The target is an HTH marR-type domain-containing protein from Acidobacteriota.

Target sequence: MPRTTRSSDLPDVLAFMEGLWAVVHRMERLSKQMAAHGGVTGPQRLVLRLIGLFPGISAGDLAATLHLHPSTLTGVLRRLEAQQLLTRQPAAEDRRRTTLTLTRQGQRVSRNVRQTVEGAVAAALAQSPRAHRIATRRFLARLAACLDQELS

Starting binder: MDKEFEDLLKDLHFMLMMGGLDSEEYKDFYERLADAMERHGVTDPDYVELADLLYENSKADQEEMIKIHDKILEVVRKLLS

Here is the predicted structure of the unmutated complex.
């Protein structure tokens, strides 16, 4: 893949970078607001969402899915359990594994996207044609790969 | 960098990027970092600064935690670079 910026591309590059920074800045502000105003933190919310999507998921599978060390996930799960948002039980087939399910309150928190980054993304997607959503995801993946090349 | 530190910093980075930690989670990370630093004899000023910041936020209310969130993220990114 060639690494070039043509002179005719420069205004587009600057406009895209400005738009990207505006999105990133607003996501960070909203993420901080989520943590500040009670309820659950962003990481805690992500864990609840995954447990809701995959009822009975083991803690091990969840850690692997999130690419988190088991110790870190254990801390997050302890916090959510203390807030009575999930329960965990030994798996029937292997008591050394734990399975995770949401409580009724956990389900409500998981589905409530008000004032969350997820909610904002969902709203933007709903207001966009499907073809634009797909093209945007593909471009973001390409940008991430190009950035990885510069970081190596 | 020792894999234990790398794993801890990557997880901390993830949680910070996804919206932060509560005070108990900051306490958990502080204890894990401090224990690892003691076991490996680490005195690097950046690790010491990170431990101090995590400890401060383990004792802070949510409003105070936000004030140093970006500082913690900056130190984590420096250590991971």
């Amino acid at each position: 893949m060639p690494r070039t910026t043509r002179s005719s591309d420069l205004p587009d590059v600057l406009a895209f970078m400005e738009g990207l920074w505006a999105v990133v800045h607003r996501m960070e502000r909203l993420s901080k607001q989520m943590a500040a105003h009670g309820g659950v933190t962003g990481p805690q919310r992500l864990v609840l969402r995954l447990i809701g999507l995959f009822p009975g998921i083991s803690a091990g599978d969840l850690a692997a899915t999130l690419h988190l060390h088991p110790s870190t996930l254990t801390g997050v799960l302890r916090r959510l359990e203390a807030q009575q948002l999930l329960t965990r039980q030994p798996a029937a087939e292997d008591r050394r594994r734990t399975t995770l399910t949401l409580t009724r309150q956990g389900q409500r928190v998981s589905r409530n996207v008000r004032q969350t980054v997820e909610g904002a993304v969902a709203a933007a997607l709903a207001q966009s044609p499907r073809a634009h959503r797909i093209a945007t995801r593909r471009f973001l993946a390409r940008l991430a790969a190009c950035l990885d090349q510069e970081l190596s | 960098m020792d894999k234990e530190f790398e794993d801890l910093l990557k997880d901390l980075h993830f949680m910070l990027m996804m919206g932060g930690l509560d005070s108990e989670e900051y306490k958990d990370f502080y204890e894990r970092l401090a224990d690892a630093m003691e076991r490996h004899g680490v005195t690097d000023p950046d690790y010491v600064e990170l431990a101090d910041l995590l400890y401060e936020n383990s004792k802070a209310d949510q409003e105070e935690m936000i004030k140093i969130h970006d500082k913690i993220l900056e130190v984590v990114r420096k250590l991971l670079s």

Every structure and every effect on binding described here is predicted by computation, and none is measured.

With M15S and R32Y together, the binder is predicted to bind more weakly. Its M15, in helix 1, rests against target P43 and V76, while R32, in helix 2, lies along target S71 and T72 and hydrogen-bonds to the latter. The variant has no reliable placement, and either change could be responsible.

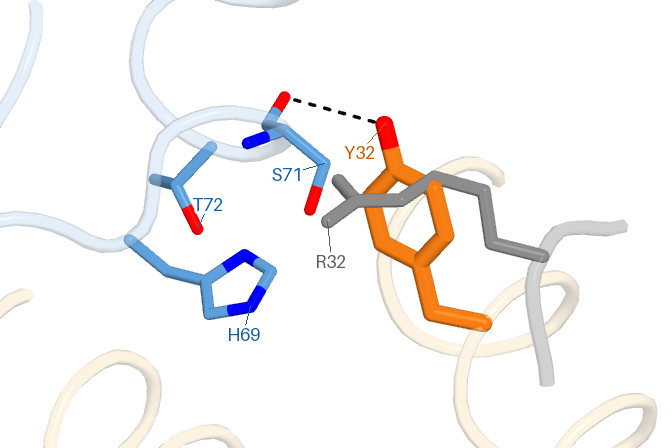
R32Y near target H69, S71 and T72, with the old side chain gray, the new one orange and target residues blue. Throughout, dashed lines are the polar contacts of just the one model drawn; the text follows the consensus of the predictions, so the two can differ.

D11K with E24D is expected to hurt. Binder D11, in helix 1, touches target L68 and T72 and hydrogen-bonds to T72 and the H69 backbone; E24, in helix 2, leans on target R79. The docking becomes uncertain, possibly because lysine cannot accept aspartate's hydrogen bonds, though the shorter acid may also matter.

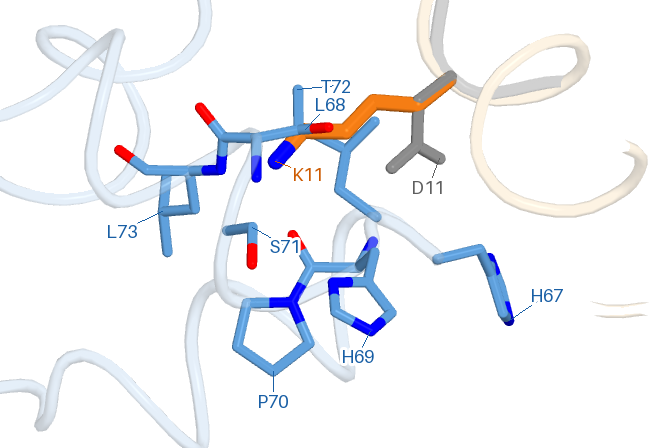
D11K, laid onto the earlier pose, near target L68, H69 and T72.

M15H alone makes the binder less likely to bind, by the model, which finds no convincing pose. Target P43 and V76 form a nonpolar patch that probably suits flexible methionine better than a rigid, polar ring.

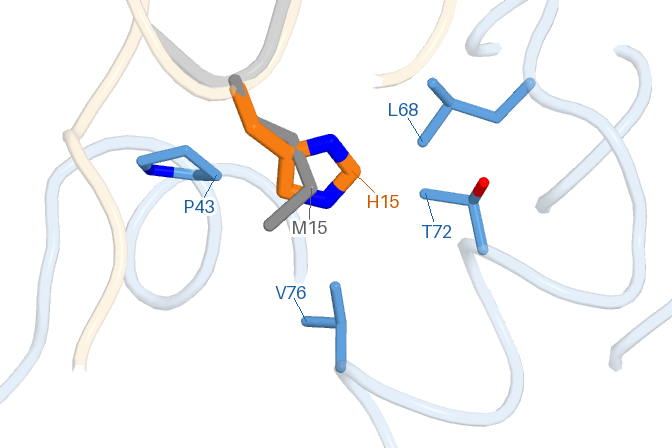
M15H, overlaid on the earlier pose, with target P43, L68, T72 and V76.

E25D, in helix 2, is predicted to be harmless but no improvement. Glutamate touches target Q44 and R79 and hydrogen-bonds to Q44; aspartate gives up Q44 and forms a salt bridge with R79. Binder M15 also loses target V76, and binder I66 loses target A36. The trade seems to balance, and E25 stays.

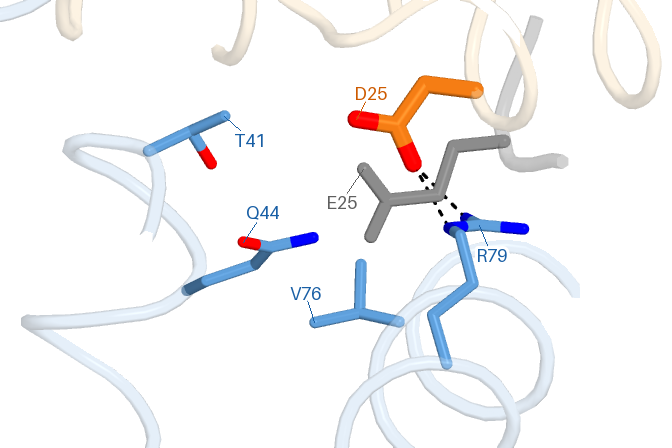
E25D beside target Q44 and R79.

Combining D11V and E25Q is predicted to be harmful. Valine cannot make D11's side-chain hydrogen bonds, and glutamine removes a negative charge beside target R79. With no dependable pose, their effects cannot be separated.

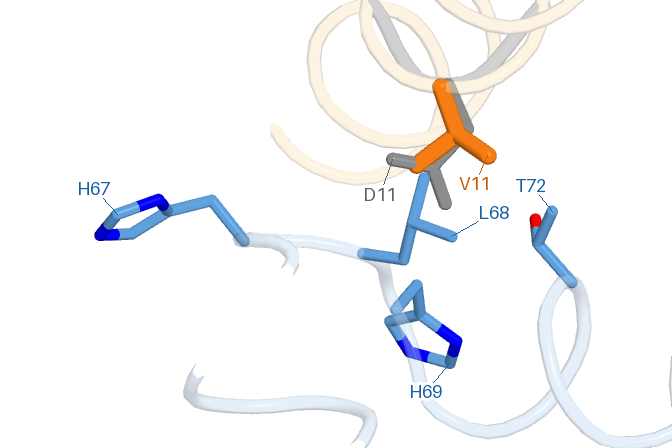
D11V, placed on the earlier pose, near target L68, H69 and T72.

With D11W alone, the modelled interface deteriorates and the binder's placement is uncertain. Tryptophan offers target L68 more nonpolar surface, but the site probably needs a small hydrogen-bond acceptor for target H69 and T72.

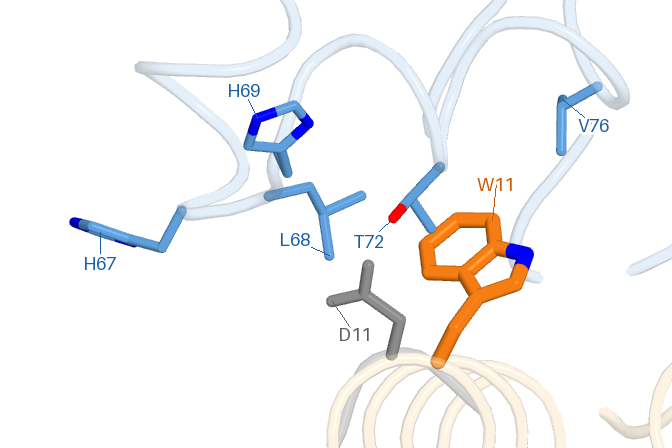
D11W with target H67, L68, H69 and T72.

A design carrying F14V and M15I is predicted to bind more weakly. Binder F14 covers target L46 and L68, while M15 reaches P43 and V76. Both replacements are hydrophobic, yet no clear pose emerges. Shorter, β-branched side chains may fall short of these surfaces, although neither change is tested alone.

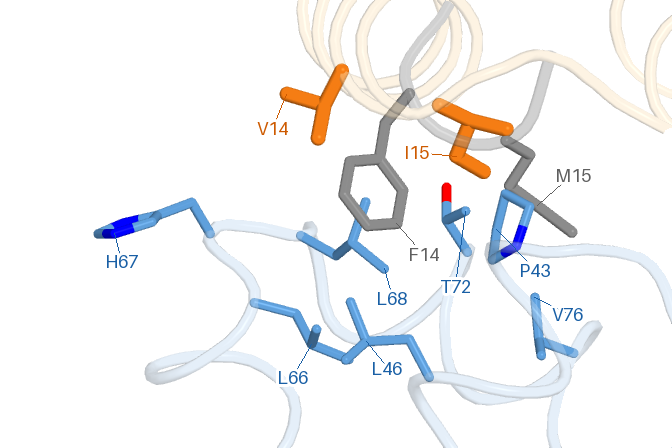
F14V and M15I near target P43, L46, L68 and V76.

D28W, in helix 2, is predicted to make the binder bind much more tightly. Aspartate forms a salt bridge with target R78, whereas tryptophan lies against that arginine and hydrogen-bonds to the target's S71 backbone. A broad ring anchored by a hydrogen bond is plausibly worth more than an exposed charge pair. This becomes the working design.

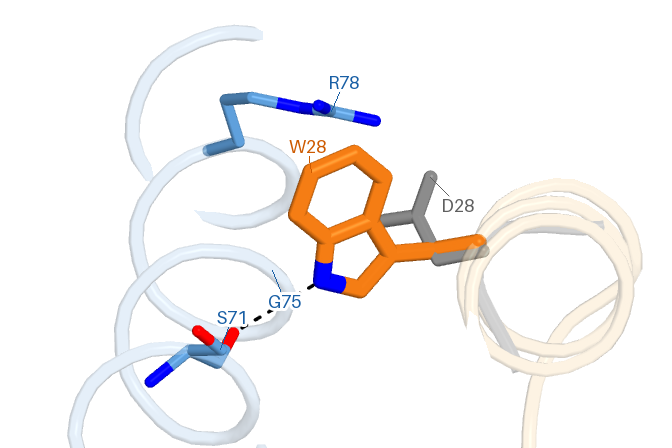
D28W with target S71, G75 and R78.

Adding M18H and H69W is expected to help. In helix 1, histidine keeps methionine's contact with target P43. In helix 4, binder H69 touches only target K32, but tryptophan spreads across E28, S31 and K32. Binder M17 gains contact with target E28 and a backbone hydrogen bond to S31, and binder G19 bonds backbone to backbone with target A35, though binder Q62 stops resting on A35. The wider coverage may explain the gain, but neither change is isolated. Both join the working design.

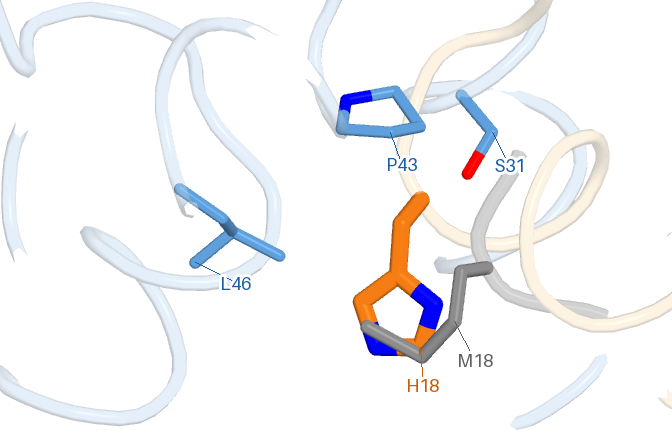
M18H near target S31, P43 and L46.

F14Y with F29L makes the modelled interface deteriorate sharply. Tyrosine keeps target L68 and adds a hydrogen bond to the target's L66 backbone, but leucine, in helix 2, loses phenylalanine's hold on target T72. Binder D11 and Q62 gain contacts, while M15 slips off target V76 and the M17 and G19 backbone bonds disappear. The new contacts apparently cannot offset these losses, whichever change causes them.

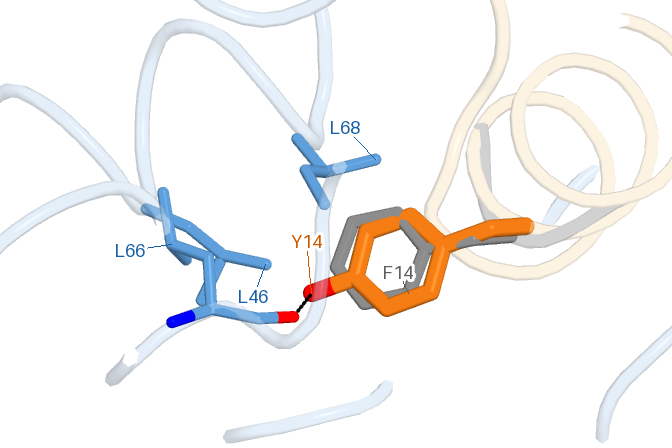
F14Y beside target L46, L66 and L68.

The pair D22N and E24P is expected to hurt badly. Binder D22, in the loop after helix 1, hydrogen-bonds to target Q44 and forms a salt bridge with R79, which E24 also touches. Asparagine cannot make that salt bridge, and proline constrains the start of helix 2. Either could explain why the model no longer settles on a pose.

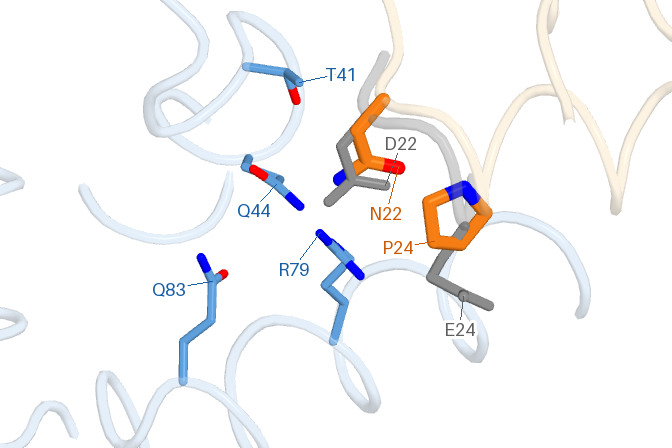
D22N and E24P near target T41, Q44 and R79.

I66V, in helix 4, leaves predicted binding about the same. Isoleucine touches target K32, A35 and A36, and the smaller valine keeps K32 and A36, which seems sufficient. The working design retains I66.

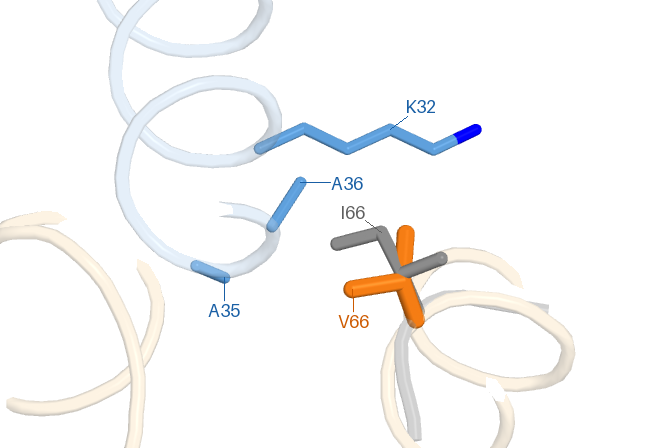
I66V facing target K32, A35 and A36.

With G19P and D70P, the binder is far less likely to bind, by the model, and cannot be placed reliably. Loop residue G19 supplies the backbone bond to target A35, and D70, in helix 4, forms a salt bridge with target K32. Proline lacks both a backbone NH and a charge, so it could disrupt either site.

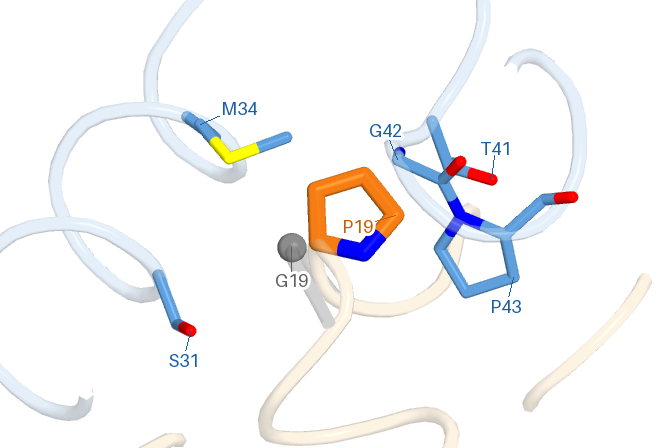
G19P, superimposed on the earlier pose, near target S31, M34 and P43.

G19W by itself is predicted to be very harmful, again leaving no credible pose. Glycine probably lets this loop turn and approach target A35 closely, and either tryptophan or proline could interfere with that.

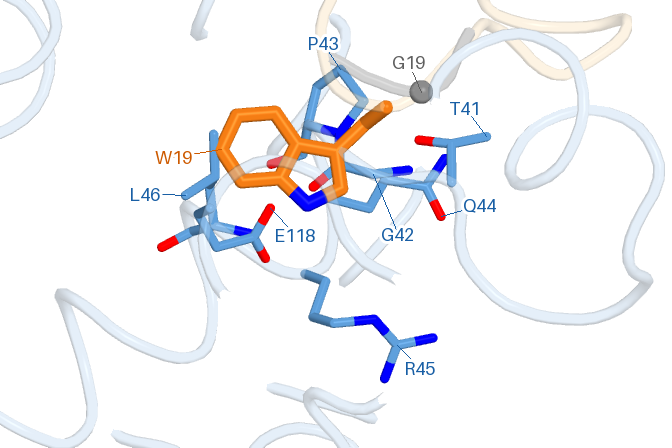
G19W, laid onto the earlier pose, near target T41, G42, P43 and Q44.

Q62P, in helix 4, is predicted to be roughly neutral. Glutamine touches target A36 and H37 and hydrogen-bonds to the backbone of A35 and H37; proline merely touches target G38. Those hydrogen bonds therefore appear dispensable, though the change is not kept.

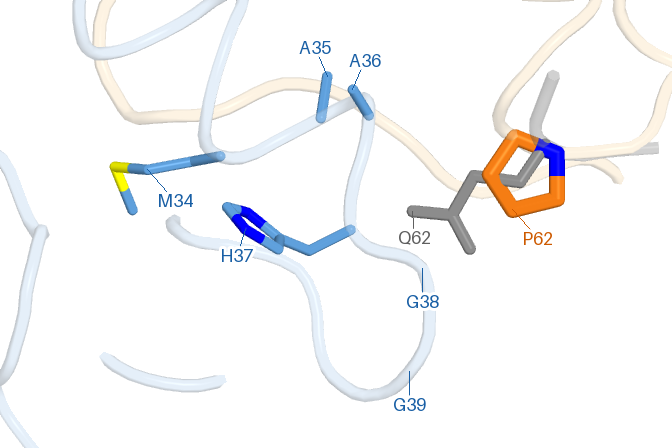
Q62P near target A35, A36, H37 and G38.

With L16F, in helix 1, the modelled interface improves. Leucine only grazes target S31, while the new residue hydrogen-bonds to it through the backbone. Binder W69 gains target A35, and G19 loses its bond to that residue. The contacts do not explain the ring's benefit, which may come from a shift within the binder. F16 is carried forward.

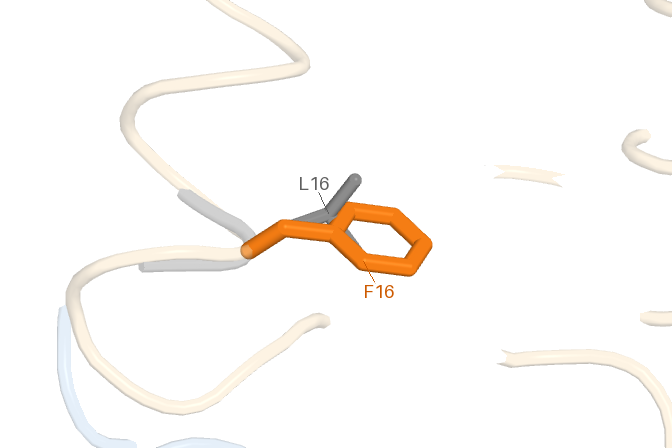
L16F, with no target residue close enough to be drawn.

On this working design, I66V again makes little predicted difference. Valine now keeps target A35 and A36 and loses K32, while binder Q62 loses its contact with target A36 and its hydrogen bond to G38. The site seems tolerant of slightly less bulk, and I66 stays.

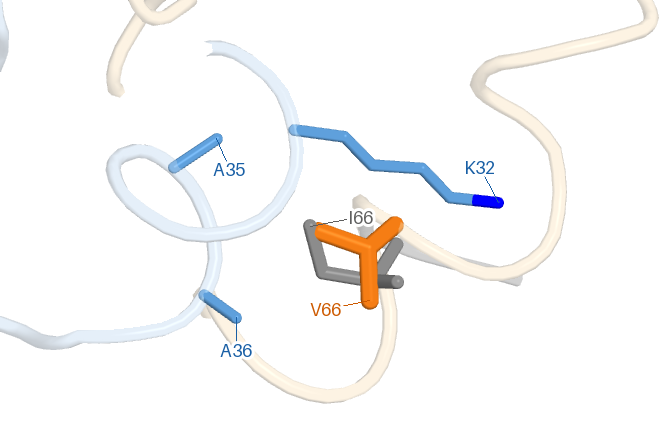
I66V alongside target K32, A35 and A36.

With D11F, the binder is predicted to bind far more weakly, and its pose becomes uncertain. Like lysine, valine and tryptophan, phenylalanine cannot reproduce aspartate's hydrogen bonds to target H69 and T72, a likely common cause of these losses.

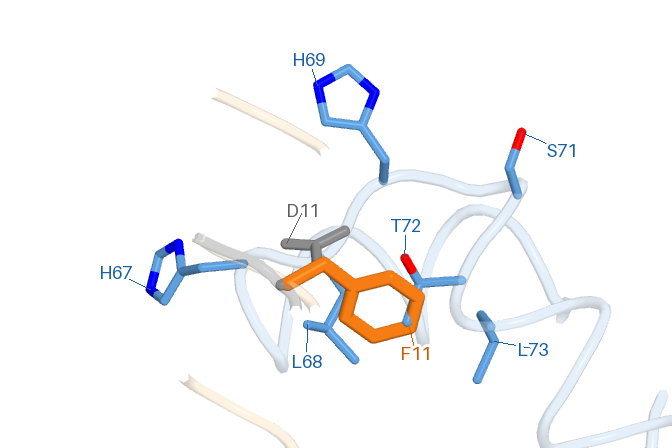
D11F, overlaid on the earlier pose, near target L68, H69 and T72.

The best design overall carries L16F, M18H, D28W and H69W. It has a confidently modelled interface and is predicted to bind much more tightly than the starting binder.

Final binder: MDKEFEDLLKDLHFMFMHGGLDSEEYKWFYERLADAMERHGVTDPDYVELADLLYENSKADQEEMIKIWDKILEVVRKLLS

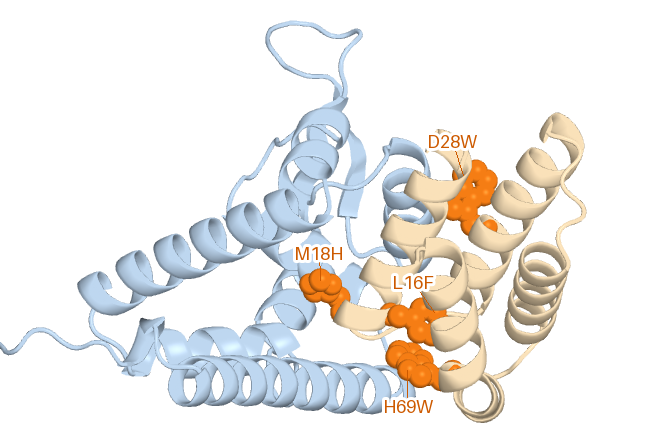
The whole final complex, with the target pale blue, the binder pale orange and the side chains that differ from the start as orange spheres.

For this target, the predictions favor a few well-placed polar groups surrounded by hydrophobic and aromatic contacts. Binder position 11 wants aspartate, hydrogen-bonding to target T72 and the H69 backbone, and position 15 favors methionine against target P43 and V76. Tryptophan at 28, lying on target G75 and R78 and bonding to the S71 backbone, gives the largest single predicted gain. Phenylalanine at 16 also helps, perhaps indirectly. Binder W69, over target S31, K32 and A35, and H18, against target P43 and L46, are supported as a pair.

The predictions also favor keeping binder F14 on target L68, F29 and R32 on target T72, the acids D22 and E24 near target R79, and D70 beside target K32, although these are only altered in combinations. There is more freedom at binder positions 25, 62 and 66, where aspartate, proline and valine respectively are tolerated. The main changes to avoid are positive or hydrophobic side chains at 11, a polar ring at 15, and bulk in place of the loop glycine at 19.